# Editing a minibinder against a Flavobacterium immunity protein domain

A tryptophan sits in a loop of the target, an Immunity protein 30 domain-containing protein from Flavobacterium, sharing the site with tyrosines, aliphatic side chains and several charges. All structures here are modeled, so every effect on binding is a prediction rather than a measurement.

Target sequence: MWSDRYYYLNIYSDKELSTSFNTLEIRNFLESLKELKKKSDFVFNNQTDFPFTIIILLNARNIDSWSDKDVNESKTNLLSIVCAKSNDEDFKILKETFIKIAKFLNWKLIEEDSENEIKN

Starting minibinder, 88 residues: NAESTLVLIITEVNGVQIGEVVSVVLGEPKTVELNVGDGTLKIEITVDPDDDAIDVVFLEKVGIDPDDDTTLDVIKRRKRGVWHVRIN

In silico complex, binder last:
Amino acid sequence: MWSDRYYYLNIYSDKELSTSFNTLEIRNFLESLKELKKKSDFVFNNQTDFPFTIIILLNARNIDSWSDKDVNESKTNLLSIVCAKSNDEDFKILKETFIKIAKFLNWKLIEEDSENEIKN
Amino acid sequence: NAESTLVLIITEVNGVQIGEVVSVVLGEPKTVELNVGDGTLKIEITVDPDDDAIDVVFLEKVGIDPDDDTTLDVIKRRKRGVWHVRIN
């Protein structure tokens, strides 16, 4: 059941997860963003003054079916995102950050339930 | 030897946003310690393998009101989507 409190987004190259990116390079890029902080080696969340989000770095076989065992020190093919669905202004701010990440990777930002690509 | 695991994201405790990613084996209790502001919360989570119901036992509260109305917001991921569940 989809929630009224959260958006569920993914960043990936294609539905087959056929392209991966170096995990350390993604981590370094995310650490450079003022909006985010590293919670663990593969998990990022919002800074105090930024709307709620959780980003998980994965090397998964399936967008829909992964676990904490699908992290990989060298390769990442999927960023799984949960973020606040509180108001339109917060979501605009969140989308700007997620689009910046997708552009860095040259990947797509996809809303999970609709499967629609989010663009500017 | 078949493994049935589920990733849970604990997003809030009593409305305080946290971001704890927990992997559980269906039907097996998992103990989790959470930092909630300046306090800590120790819980035991079990997910029923038949209906995916989440059961939480509150084991220990430090720096948190000790009554039984502690509320957790949990997201679980399954093949057919992502669910948000509130537990107290």

That tryptophan is the target's W66. Each step edits the current lead, the best binder so far, beginning with the starting design.

1. Problem: What do the strand edits Q17V, W83V and H84F do together? Solution: The variant is a far poorer predicted binder. Binder Q17 originally rests on target F52 and binder W83 on target M1, while binder H84 hydrogen-bonds to target S3. Phenylalanine cannot make that side-chain bond, but the variant has no reliable placement, leaving the cause open.

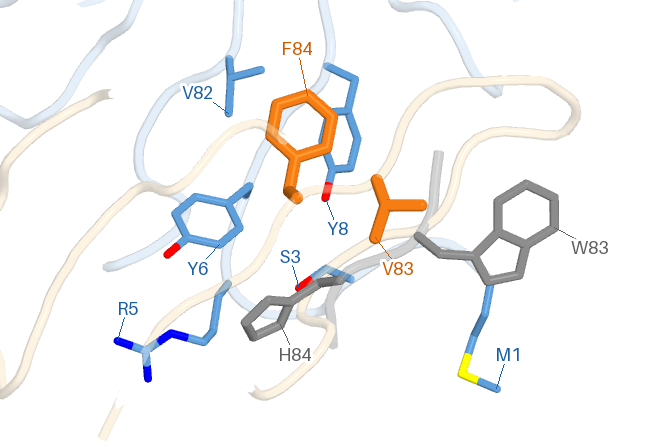
H84F and W83V overlaid on the earlier pose near target M1, S3, R5 and Y6, with old side chains gray, new ones orange and target residues blue. Only one of the repeated predictions is pictured each time, with dashes for its possible hydrogen bonds; a bond that most other predictions lack is treated as absent in the text.

2. Problem: How do E12N, K79E and W83F fare? Solution: They score far below the current lead. Binder E12 forms a salt bridge with target R5, which neutral asparagine cannot keep, and the loop edit K79E puts an acid near target D64. Either could hurt, although the new pose is too uncertain to tell.

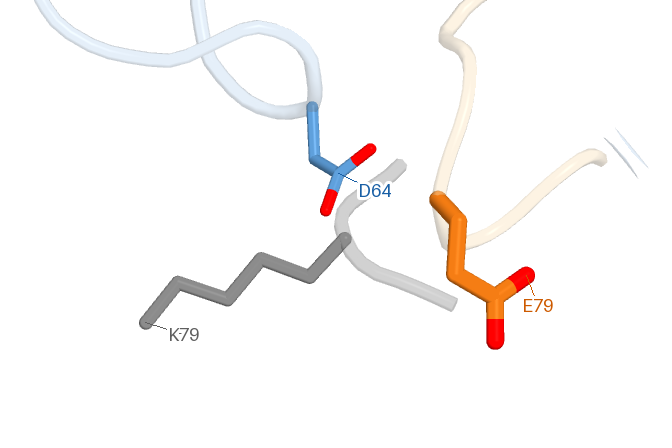
K79E overlaid on the earlier pose beside target D64.

3. Problem: What follows from I75M, in strand 6? Solution: It is predicted to be damaging. Isoleucine lies against target Y6, Y8 and V82. Methionine gives up Y6, and binder H84 also loses target R5 and Y6. Despite gains elsewhere, the branched side chain seems to fit this patch better than the flexible one.

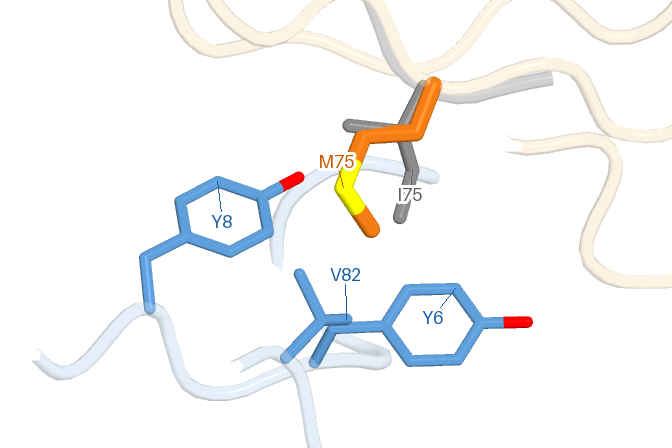
I75M among target Y6, Y8 and V82.

4. Problem: Does V21I, in strand 2, make a difference? Solution: It is predicted to be tolerated, scoring about level, and is not kept. Both side chains meet target V43 and I56, so the extra carbon appears to add little.

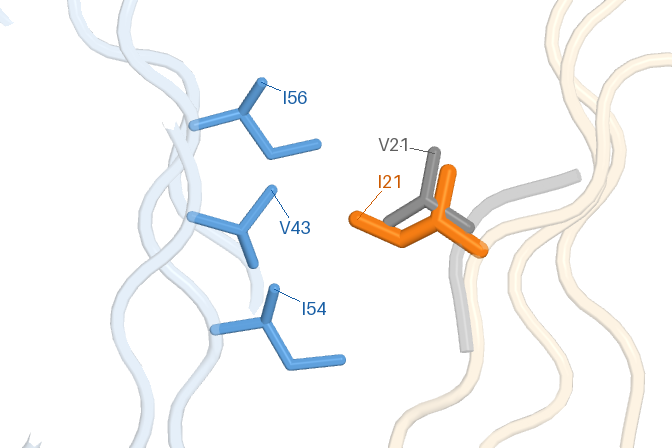
V21I with target V43, I54 and I56.

5. Problem: What about G19Y, on the same strand? Solution: The variant is expected to be a weaker binder. Glycine just grazes target K39 and I54. A bulky ring may not fit there, though the model cannot place this variant with any certainty.

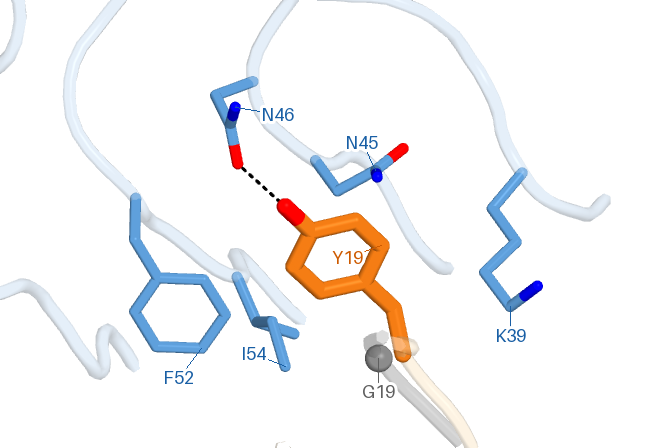
G19Y near target K39, N45, F52 and I54.

6. Problem: Where do E3Q, E12N and E20G leave the design? Solution: It comes out far behind in the prediction. Binder E3 has no regular partner, but E12 and E20 pair with target R5 and K39 respectively. Removing those charges is a plausible cause, without a dependable pose to confirm it.

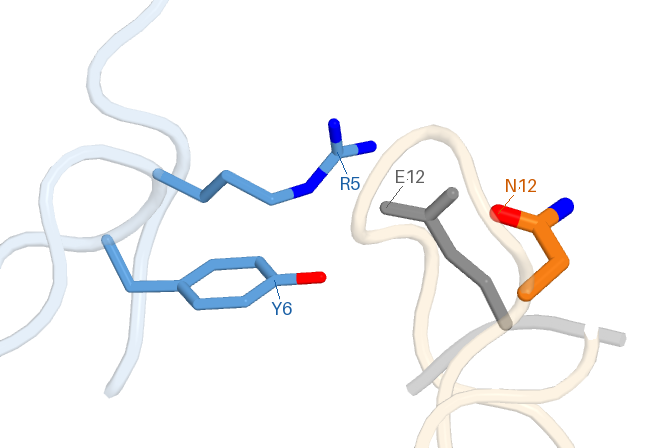
E12N overlaid on the earlier pose by target R5 and Y6.

7. Problem: What happens with V82W, in strand 7? Solution: This is a far better predicted binder and becomes the current lead. Valine touches target W2 and Y8, whereas tryptophan spans target Y8, W66 and V82. Its broad ring probably covers hydrophobic surface that valine cannot reach. Binder T5 also gains a hydrogen bond to target D68, and binder I9 meets target I54.

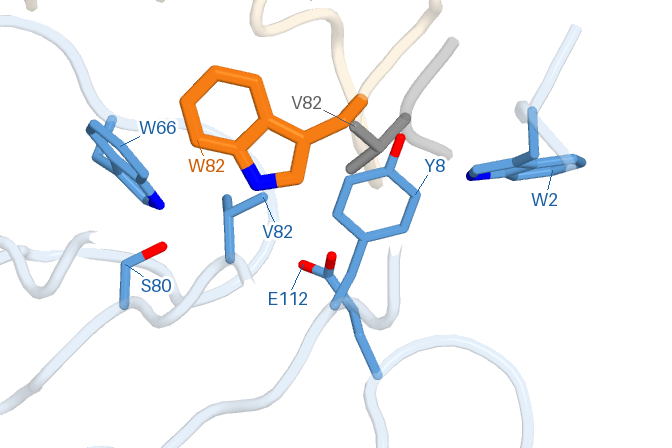
Binder V82W among target W2, Y8, W66 and V82.

8. Problem: How does Q17M, in strand 2, compare? Solution: The prediction is essentially unchanged, so glutamine stays. Either side chain leans on target F52, suggesting that this contact does not need an amide. Binder T5 loses its bond to target D68 at no evident net cost.

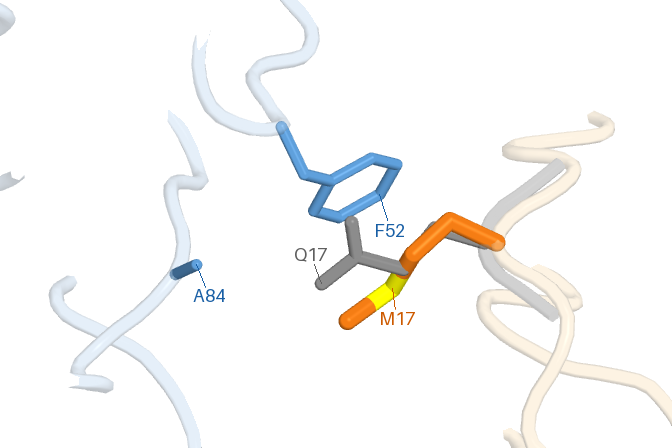
Q17M beside target F52 and A84.

9. Problem: What comes of V7A, R80Y and R86I? Solution: They are predicted to be very damaging. Binder V7 contacts target W66, S67 and D68, while alanine only skims D68. The backbone bond from binder position 80 moves from target D64 to W66, and the pose shifts. R86I removes a positive charge near target R5, but any relief seems outweighed.

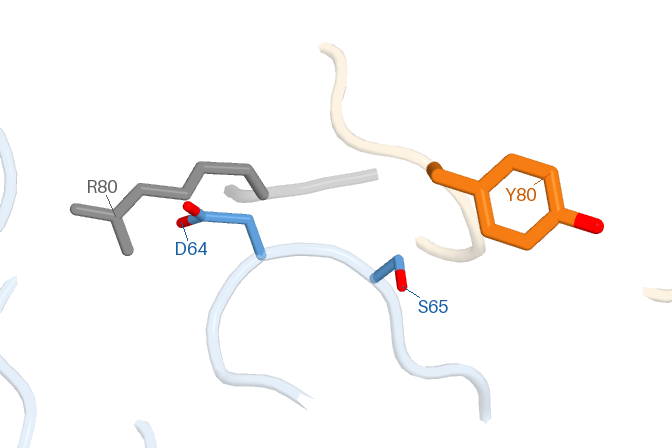
R80Y near target D64 and S65, with the old binder overlaid on the new pose.

10. Problem: What is the effect of S23A, G81H and W83R? Solution: The trio scores below the current lead. Alanine still touches target D68 but loses serine's hydrogen bond to it. Binder H81 only brushes target E112 and D113, and binder position 83 has no lasting contact before or after. No single edit can be blamed.

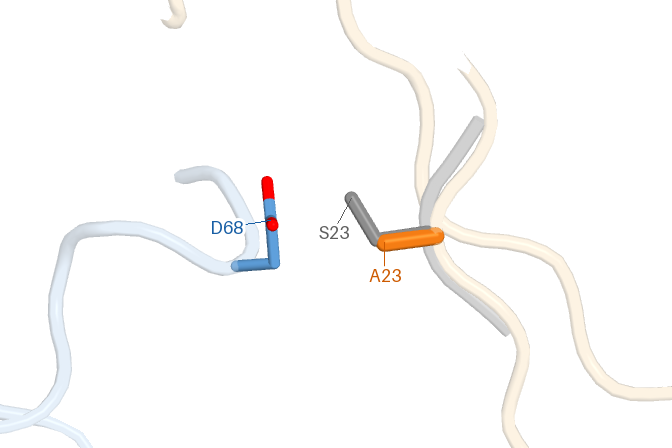
S23A next to target D68.

11. Problem: How does the design respond to A2M, E12D and R77P? Solution: It is expected to be a much weaker binder. Binder R77, in a loop, bonds to the target's I63 backbone, lies against W66 and pairs with E112. Proline cannot supply those polar interactions, and E12D shortens the reach toward target R5. Both explanations are tentative because the pose is unresolved.

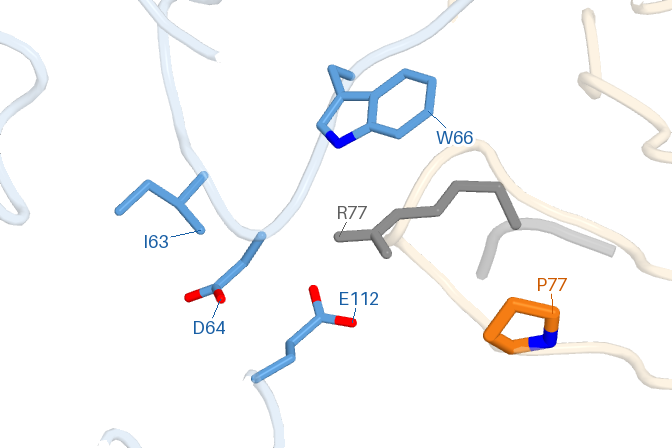
R77P overlaid on the earlier pose near target I63, D64, W66 and E112.

12. Problem: What do E20K, D73L and H84N bring? Solution: The variant falls far behind in the prediction. E20K reverses a charge and loses the salt bridge to target K39. Binder L73 meets target W2 and R5, while H84N trades target R5 and Y6 for W2 and a hydrogen bond to Y8. The new contacts apparently cannot replace the old.

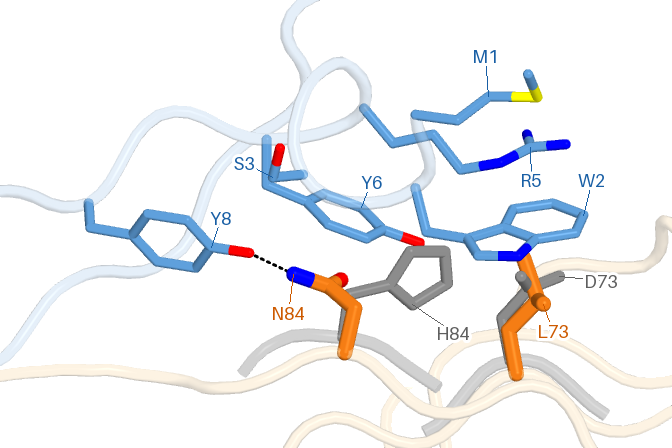
H84N and D73L around target W2, R5, Y6 and Y8.

13. Problem: How do N1Y, R77T and H84I perform? Solution: They make a much poorer predicted binder. Threonine keeps target W66 but loses arginine's links to target I63 and E112. Isoleucine meets target S3 and Y6, leaving R5, and the binder's new terminal tyrosine finds no partner. The lost polar links may matter, though they are not tested alone.

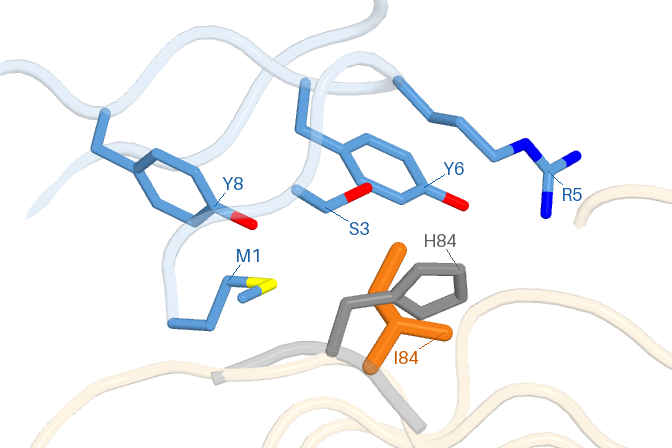
H84I near target S3, R5, Y6 and Y8.

14. Problem: What does G19E do on its own? Solution: It scores far below the current lead. Where glycine makes only glancing contact, glutamate hydrogen-bonds to target N45 and lies against F52 and I54. However, binder V7 loses target W66, and binder H84 loses target R5 and Y6. Together with G19Y, this suggests that a large side chain here disturbs the wider fit.

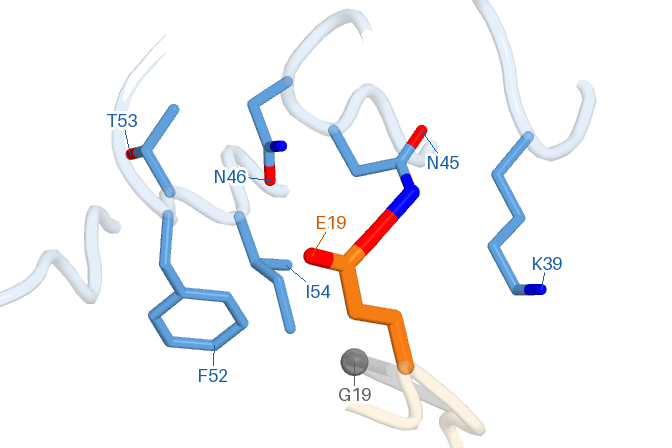
G19E among target K39, N45, F52 and I54.

15. Problem: Where do I9R, W83F and H84Q land? Solution: The set is predicted to be severely damaging. I9R puts a charge where isoleucine meets the target's hydrophobic I54, and H84Q removes the ring beside target R5 and Y6. Burying a charge could be costly, but no trustworthy pose shows whether that happens.

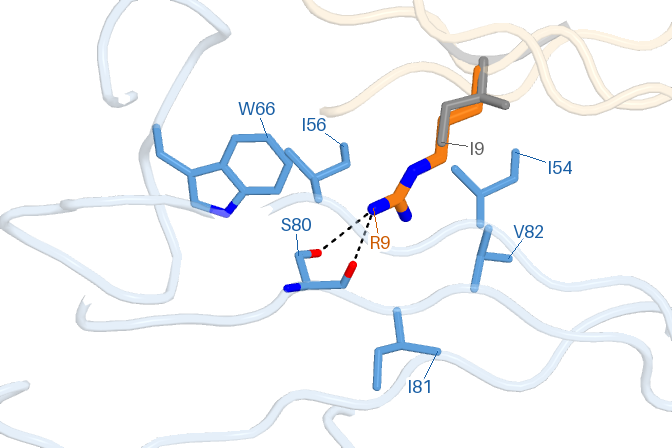
I9R near target I54, I56, W66 and V82.

16. Problem: What results from T5V, I18D and S23A? Solution: They come out ahead in the prediction and join W82 in the current lead. Binder I18 hardly reaches target K39, whereas aspartate forms a salt bridge with it. T5V and S23A give up hydrogen bonds to target D68, but the backbone of binder S4 now bonds to target S67 and D68. These gains may outweigh the losses, though credit belongs to the group.

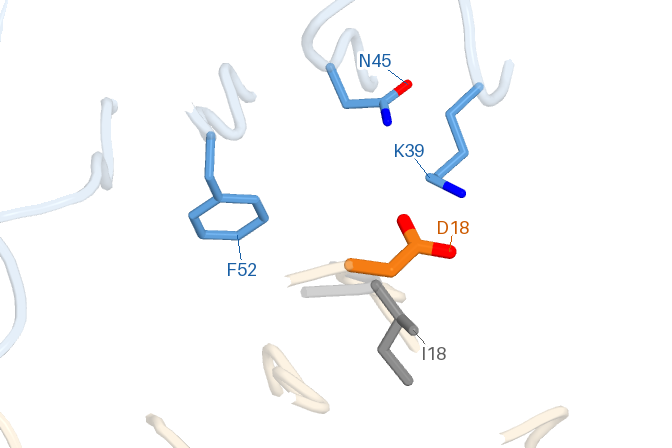
I18D with target K39, N45 and F52.

17. Problem: What changes with N1Q, V25E and D65N? Solution: The variant is expected to be a stronger binder and takes over as the current lead. None of the old residues holds a persistent contact, and among the new ones only Q1 grazes the target, at K69. Binder R80 gains contact with target M1, but the contacts do not clearly explain the improvement.

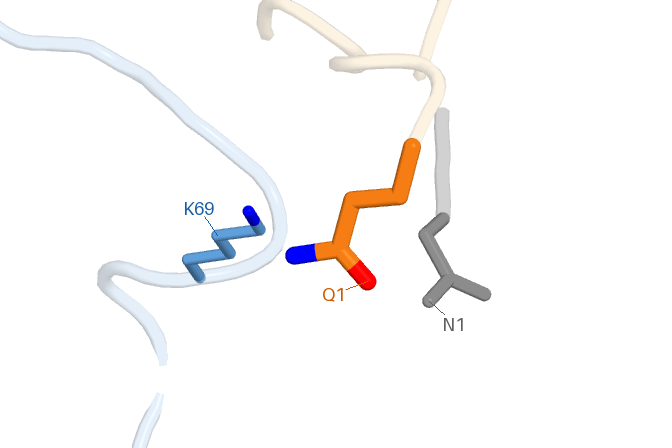
N1Q beside target K69.

18. Problem: Does N14D, in a loop, alter the prediction? Solution: It scores about the same as the current lead and is not adopted. Neither residue engages the target, which probably explains why the added charge matters so little.

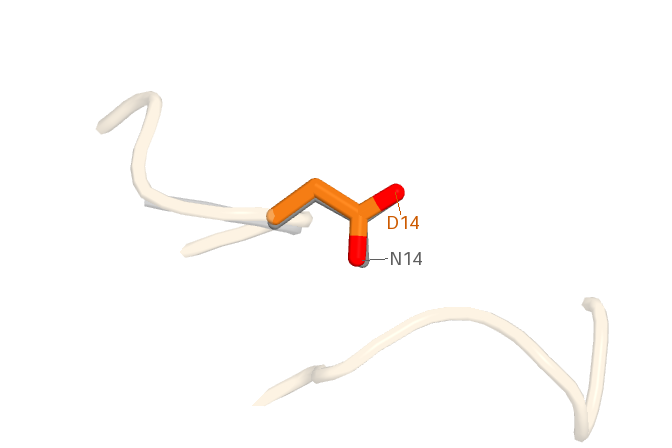
N14D, with no target residue near enough to draw.

The best design comes from step 17. It carries N1Q, T5V, I18D, S23A, V25E, D65N and V82W, and is a far better predicted binder than the start, with a confidently modeled interface.

Final sequence: QAESVLVLIITEVNGVQDGEVVAVELGEPKTVELNVGDGTLKIEITVDPDDDAIDVVFLEKVGINPDDDTTLDVIKRRKRGWWHVRIN

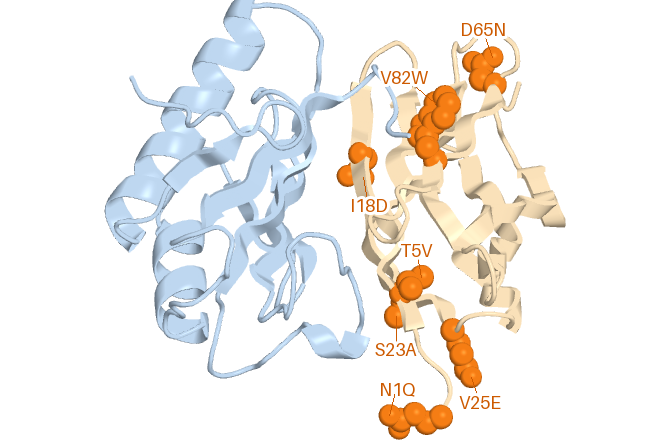
The final complex, with the target pale blue, the binder pale orange and side chains that differ from the start as orange spheres.

So what does this target want? The predictions favor hydrophobic strands accompanied by complementary charges. In the final model, binder L6, L8 and I10 cover target W66, I54, V82, Y6 and F52, a role that binder V7, I9 and T11 play in earlier models. Binder V21 meets target V43 and I56, and binder I75 meets target W2 and Y6. The backbones of binder S4, L6 and R78 bond to the target loop carrying W66. Tryptophan at binder position 82 gives the only gain traced to a single edit, although it ends up against target S3, so its exact role is uncertain.

Among charges, the predictions favor acids at binder positions 12 and 73 for target R5, and at binder positions 18 and 20 for target K39. Binder R77 and R80 both pair with target E112, and R80 also reaches target D113.

They disfavor tyrosine or glutamate in place of binder G19, and methionine in place of binder I75. Replacing binder E12, E20, R77 or H84 also looks unwise, though that evidence comes only from combined edits.